# Reading the interface between an antibody and a Streptomyces protein

The target is a nucleotide-binding protein from Streptomyces, possibly a single domain of it. The site spans several strands and their neighbouring loops, and the binder is an antibody Fv.

Target: MLKEIATRFRTREVRSGQVLFEAGQPVTEAYVIAHGRFTRYTAGKYGEEETIGVVTDGDQMGDEAIGQSDPLWLSSVRAETAGVVLVLPWDVVTEFTERVPSLAAHLVGLR

Starting design: VH: DVKLVESGGGLVKPGGSLKLSCAASGFTFSDYYMSWVRQTPEKRLEWVAIIGFEGSDIYYSDSVKGRFTISRDNAKNTLYLQMSSLKSEDTAMYYCTRERNDKVPSYAFDYWGQGTSVTVSS VL: DIQMTQSPASLSASVGETVTITCRASGNIHKQLAWYQQKQGKSPQLLVYNAKNLADGVPSRFSGSGSGTQYSLKINSLQPEDFGSYYCQHGYYYSFTFGGGTKLEIK

Backbone model:
Amino acid sequence: MLKEIATRFRTREVRSGQVLFEAGQPVTEAYVIAHGRFTRYTAGKYGEEETIGVVTDGDQMGDEAIGQSDPLWLSSVRAETAGVVLVLPWDVVTEFTERVPSLAAHLVGLR
Amino acid sequence: DVKLVESGGGLVKPGGSLKLSCAASGFTFSDYYMSWVRQTPEKRLEWVAIIGFEGSDIYYSDSVKGRFTISRDNAKNTLYLQMSSLKSEDTAMYYCTRERNDKVPSYAFDYWGQGTSVTVSS
Amino acid sequence: DIQMTQSPASLSASVGETVTITCRASGNIHKQLAWYQQKQGKSPQLLVYNAKNLADGVPSRFSGSGSGTQYSLKINSLQPEDFGSYYCQHGYYYSFTFGGGTKLEIK
């Protein structure tokens, strides 16, 4: 089961300055950062960027949307360095969470 | 000015091989995922393969997997497609394409070359 | 795998008319859909990405719309340079699927 999930990840290279996703966009993939530094941000009151935090190697994004209908990103993420992310399509995330309830609890952090 | 120029097409017998090239200019080649898309004589478009910045993220359509090899040489700004075990259904116009990269993932091709023709026939 | 069904396969229209081309996906594609124009003897050119966003330099008489499994390209006030073929394309997780195309001919 865990090996089956690992074969479904694909890599995506990113360049410094590339936006991974923007707030309000549909969640269609989950990500795990393999390498790189990324800024998580949102729009401020007057349209300026407000940094929420930094995400880096091993951090995961999109798992918070598991179980939601038509989820949207709540924040934006931009690469600050060149890097690599691991990508898992949302349809694959849904498939595994239905087949393996303990895995779903782990991904959502409900354990 | 973004420019993609394909070459290396021709007539080949079934089971034969060809190597296509695509010369890129007008942009930083190593910043883009590059792809091959083909157009059949019936005018259907079929994605063939895609390759990441440094030649590591490589994916193929099921119809060519195991027979075609995509590669790139960033020092020469050139994309390649090595085709082997060619079949009549591989007959097509082959386009070099660039994936948009202003947001990841993009999954759309913003520039296309003019194509190079491949005919697989006895 | 997602299948894309494009209709109509061919369409005749006059300059100044408005036309709509549709693309149906076999499953929800979450607006991950592009439209391409291919003029006779030329390579395809990107018109629309992410279902509704016009590519650079594309006239505002083109518009894309849709959600879920149903998507459309609308061309308002057709111009002589708009005749040719149109293709939709879904891309997701390095799987790219094109519709069968629509040939738009002058009446």

Numbering runs sequentially along each chain. Antibody residues are marked VH or VL, and unmarked residues belong to the target. The site includes a largely charged stretch from Arg10 to Arg15, a loop around Val19, and a patch formed by Thr28, Glu29 and Pro89.

However plausible they look, all structures and binding effects here are computed, not measured. Each design is compared with the incumbent, the best design up to that point.

## 1. VH Y107R

For the VH Y107R variant, predicted affinity relative to the incumbent falls. VH Tyr107, in CDR-H3, hydrogen-bonds to Glu29. Arginine could in principle pair with that acid, but the variant cannot be placed reliably on the target, so its contacts offer no explanation.

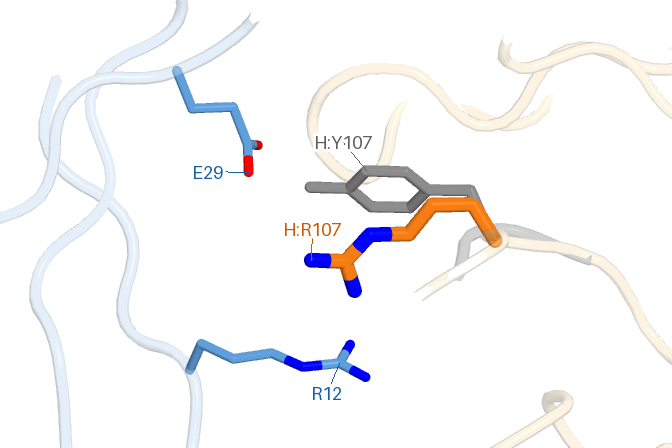
VH Y107R near Arg12 and Glu29, with the old side chain gray, the new one orange and target residues blue. Each close-up shows one of several predicted models, with close polar atoms joined by dashes; the text goes by what most predictions agree on, which may be fewer bonds.

## 2. VH Y59F/V104M

VH Y59F/V104M makes the antibody a poorer predicted binder. VH Tyr59, in CDR-H2, lies against Arg10 and hydrogen-bonds to the Thr11 backbone, while VH Val104, in CDR-H3, only grazes Val19. Phenylalanine lacks the hydroxyl and methionine adds length, but the modelled complex is uncertain and neither mutation can be singled out.

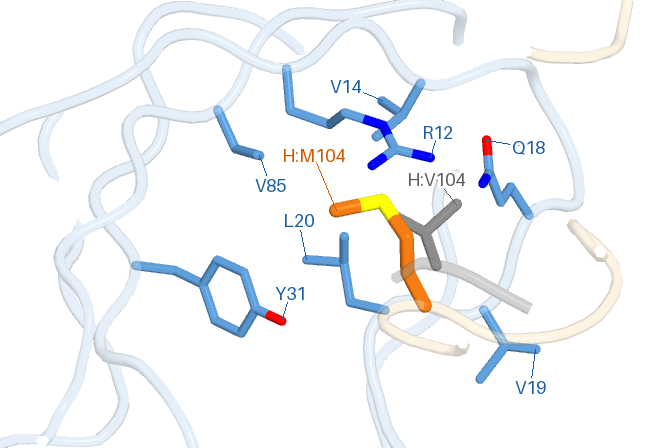
VH V104M among target residues including Gln18, Val19, Leu20 and Tyr31.

## 3. VH E54S

As a result of VH E54S, predicted affinity is gained. This CDR-H2 position keeps its backbone hydrogen bond to Glu13 and trades a salt bridge with Arg15 for a side-chain hydrogen bond to Glu13. VH Ser56 and Asp57 lose hydrogen bonds to that residue. A small hydroxyl probably suits the neighbourhood of Glu13 better than another negative charge does. The variant becomes the incumbent.

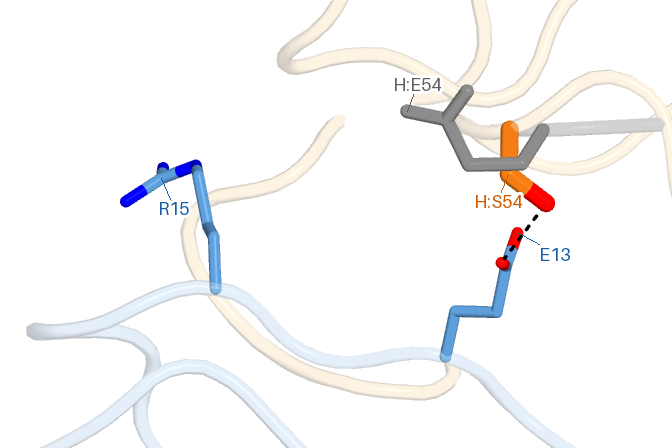
VH E54S beside Glu13 and Arg15.

## 4. VL Y93S

VL Y93S is predicted to be affinity-neutral. VL Tyr93, in CDR-L3, hydrogen-bonds to Arg10 and the Arg8 backbone and rests against Arg10 and Pro89. Serine retains only the Pro89 contact. New packing by VH Val104 on Val19 and VH Pro105 on Arg12 may compensate. The incumbent stays.

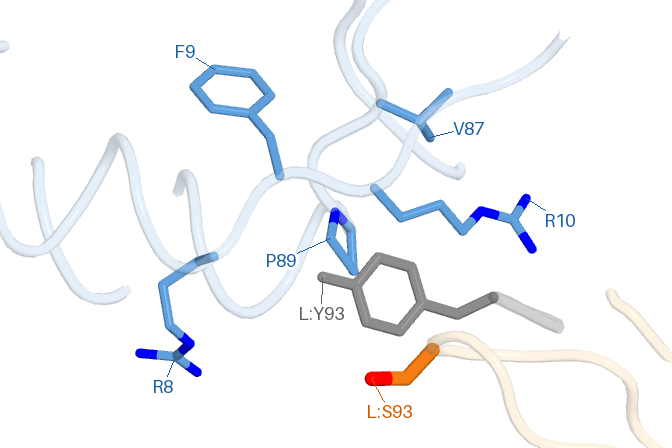
VL Y93S near Arg8, Arg10, Val87 and Pro89.

## 5. VH K103Q

Between the incumbent and VH K103Q, the prediction favors neither. VH Lys103, in CDR-H3, forms a salt bridge with Glu22, whereas neutral glutamine merely brushes Gln18 through Glu22 and Gln25. The bridge seems to contribute little, as is common where water competes for charged groups. Lysine stays.

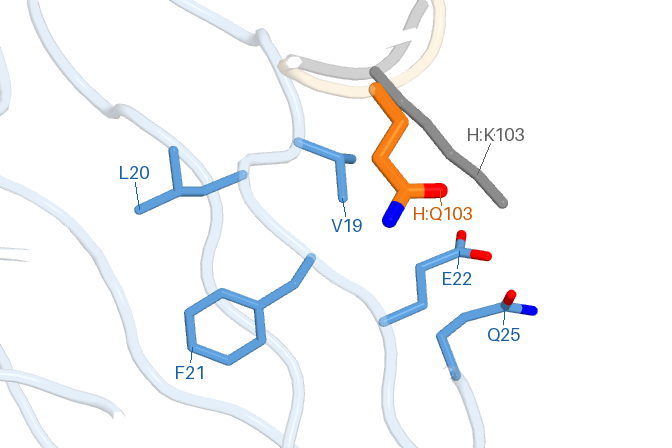
VH K103Q beside Val19, Glu22 and Gln25.

## 6. VH S54N/Y59M

For VH S54N/Y59M, the predicted strength of binding shrinks sharply. VH Asn54 loses serine's hydrogen bonds to Glu13. VH Met59 still meets Arg10 but gives up the bond to the Thr11 backbone, and VH Asp57 stops packing on Thr11. Loosening both ends of this CDR-H2 segment may explain the large drop, though the pair cannot apportion it.

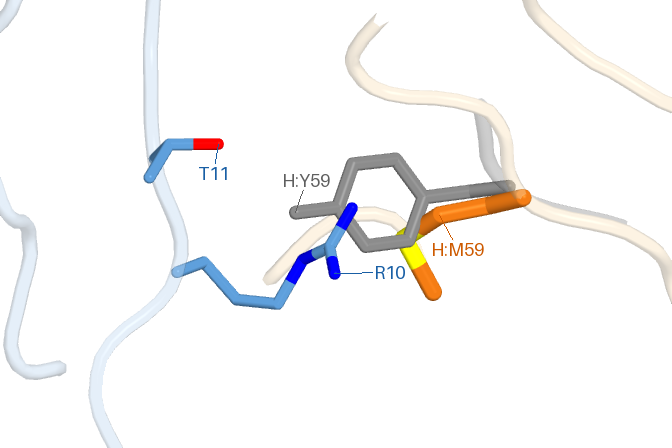
VH Y59M beside Arg10 and Thr11.

## 7. VL Y94R

With VL Y94R, predicted affinity falls. The ring of VL Tyr94, in CDR-L3, lies against Arg10 and Arg12, while the replacement hardly reaches Arg10. Aromatic rings pack well against arginines, and another positive charge here is probably repelled.

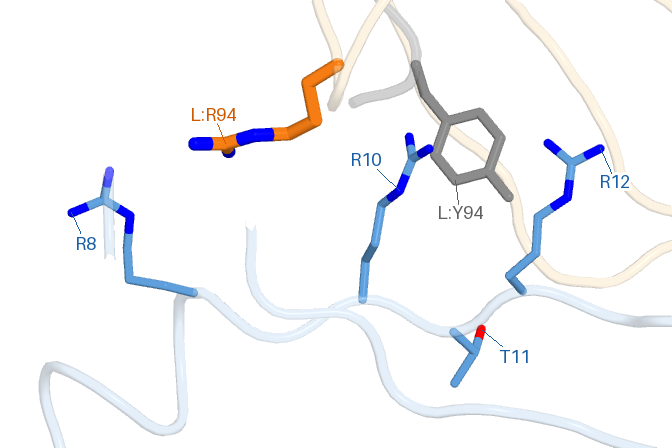
VL Y94R near Arg10, Thr11 and Arg12.

## 8. VH K103R

VH K103R yields an equivalent predicted binder. Arginine exchanges lysine's salt bridge with Glu22 for packing on Val19 and a hydrogen bond to Gln25. As with glutamine, losing the bridge has no clear cost, which suggests a tolerant position. The incumbent is unchanged.

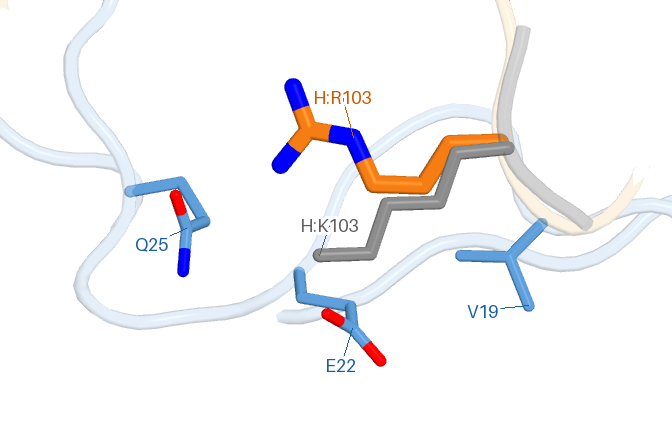
VH K103R near Val19, Glu22 and Gln25.

## 9. VH Y59W/VL Y93V

With VH Y59W/VL Y93V, predicted affinity is neither gained nor lost. VH Trp59 keeps the Arg10 packing without the Thr11 bond. VL Val93 still contacts Arg10 and Pro89, and hydrogen-bonds to Arg10 through its own backbone. Retained packing may be enough, although the mutations could be offsetting each other. Neither is kept.

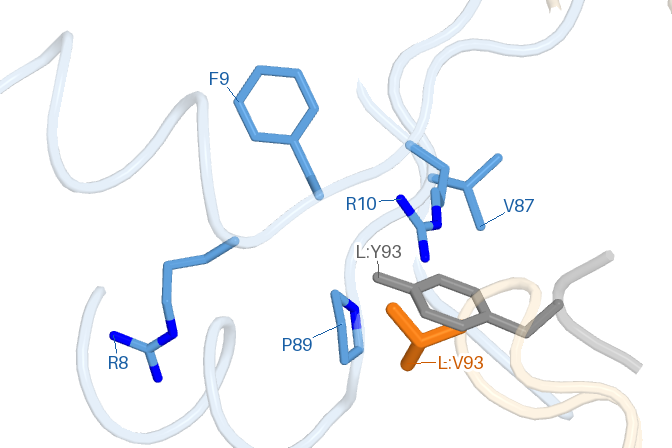
VL Y93V near Arg10, Val87 and Pro89.

## 10. VL Q32R/Y92F

VL Q32R/Y92F is predicted to be affinity-enhancing. In CDR-L1, VL Gln32 scarcely meets Thr28, but arginine packs against it, hydrogen-bonds to it and forms a salt bridge with Glu29. In CDR-L3, VL Phe92 gives up tyrosine's bonds to the Thr28 and Trp90 backbones and rests on Glu29 and Pro89. VH Tyr107 loses its Glu29 bond, so the arginine appears to take over that acid. Credit belongs to the pair, and both mutations join the incumbent.

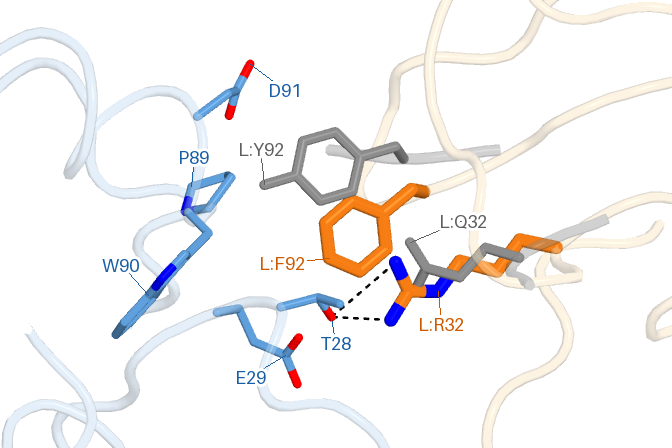
VL Q32R/Y92F around Thr28, Glu29, Pro89 and Trp90.

## 11. VH V104R

Between the incumbent and VH V104R, the better predicted binder is the variant. VH Val104 now packs on Val19 and Glu22, and arginine keeps only the Val19 contact. The gains lie nearby: VH Asn101 and the VH Asp102 backbone hydrogen-bond to Gln18, and the VH Asp31 backbone to Arg15. Arginine may help seat CDR-H3, and it is carried forward.

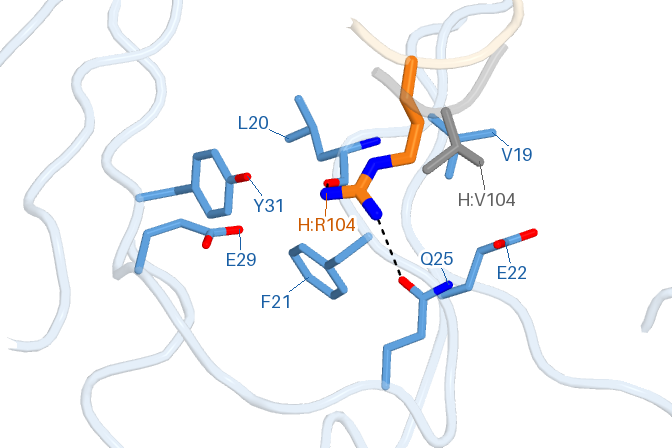
VH V104R near Val19, Glu22, Glu29 and Tyr31.

## 12. VH S56K

For VH S56K, the predicted strength of binding persists. VH Ser56, in CDR-H2, sits at the fringe of Glu13, and lysine makes no lasting contact with the target. An opposite charge nearby does not guarantee a salt bridge. Serine stays.

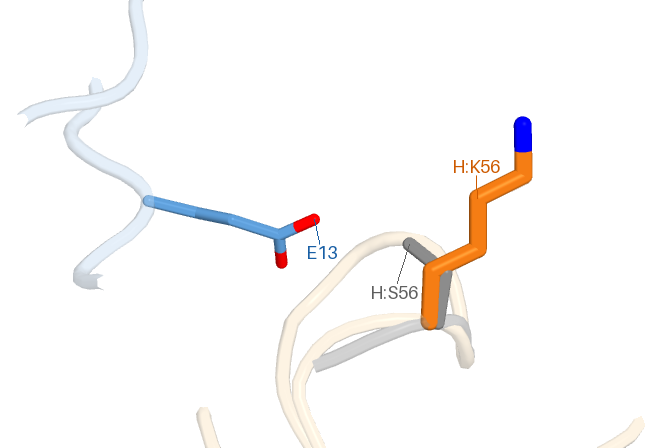
VH S56K near Glu13.

## 13. VH R104I

For VH R104I, predicted affinity falls. Isoleucine packs on Val19 and Glu22, much as valine did. Meanwhile, the VH Asn101 and Asp102 backbones lose their bonds to Arg15 and Gln18 respectively, and VH Pro105 leaves Arg12. This supports the inference that arginine acts through the surrounding loop.

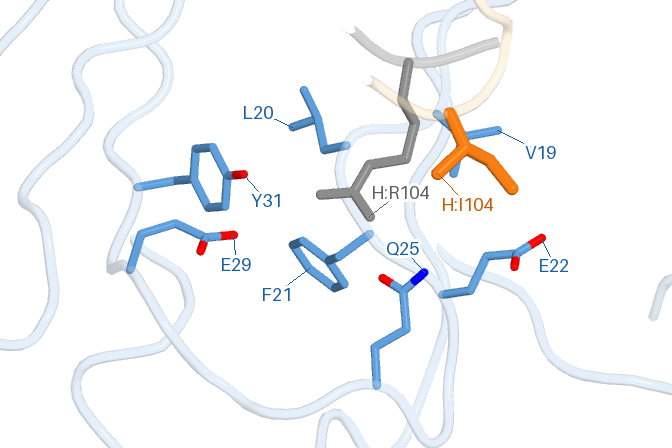
VH R104I near Val19, Glu22, Glu29 and Tyr31.

## 14. VL F92Y

VL F92Y makes the antibody a poorer predicted binder. Tyrosine keeps the Pro89 contact and hydrogen-bonds to Glu29 and the Thr28 backbone, but loses phenylalanine's packing on Glu29. The hydroxyl may not repay the cost of shedding water, or may compete with VL Arg32. This reversal shows that phenylalanine itself is favored alongside that arginine.

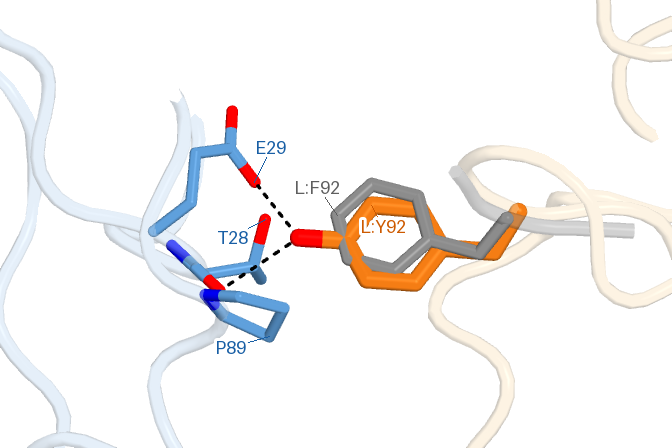
VL F92Y beside Thr28, Glu29 and Pro89.

## 15. VH Y59M

As a result of VH Y59M, predicted affinity is lost. VH Tyr59 packs on Arg10 and hydrogen-bonds to both the backbone and side chain of Thr11. Methionine holds no stable contact, and VH Asp102 loses its Gln18 bond. Given the tolerated tryptophan in design 9, a broad ring may matter as well as the hydroxyl.

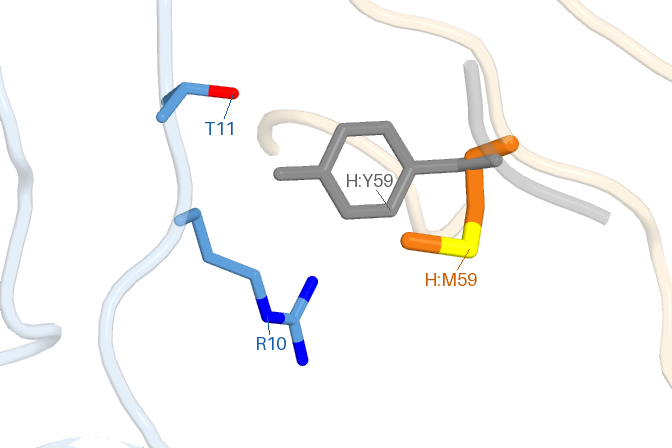
VH Y59M beside Arg10 and Thr11.

## What this target wants

The best design is design 11, carrying VH E54S/V104R and VL Q32R/Y92F. It is predicted to bind far better than the start, with a confidently modelled interface.

Final design: VH: DVKLVESGGGLVKPGGSLKLSCAASGFTFSDYYMSWVRQTPEKRLEWVAIIGFSGSDIYYSDSVKGRFTISRDNAKNTLYLQMSSLKSEDTAMYYCTRERNDKRPSYAFDYWGQGTSVTVSS VL: DIQMTQSPASLSASVGETVTITCRASGNIHKRLAWYQQKQGKSPQLLVYNAKNLADGVPSRFSGSGSGTQYSLKINSLQPEDFGSYYCQHGFYYSFTFGGGTKLEIK

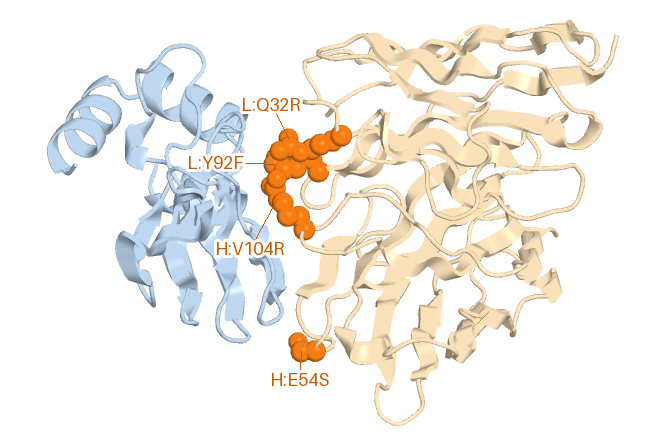
The final complex, with the target pale blue, the binder pale orange and side chains that differ from the start as orange spheres.

Along Arg10 to Arg15, the predictions favor aromatic packing and neutral hydrogen bonding: tyrosine at VH 59 and VL 94, and a small serine at VH 54 facing Glu13. VH Tyr33 and Phe53 also line this stretch, and VH Glu99 pairs with Arg12, though none of these is varied.

At Thr28, Glu29 and Pro89, they favor VL Phe92 together with VL Arg32, whose separate contribution is untested. Beside Val19, they favor arginine at VH 104 over valine or isoleucine. VH 56, VH 103 and VL 93 tolerate the substitutions tried, without gain.

The predictions argue against an acid at VH 54, methionine at VH 59, arginine at VL 94 or VH 107, and restoring the hydroxyl at VL 92 alongside VL Arg32.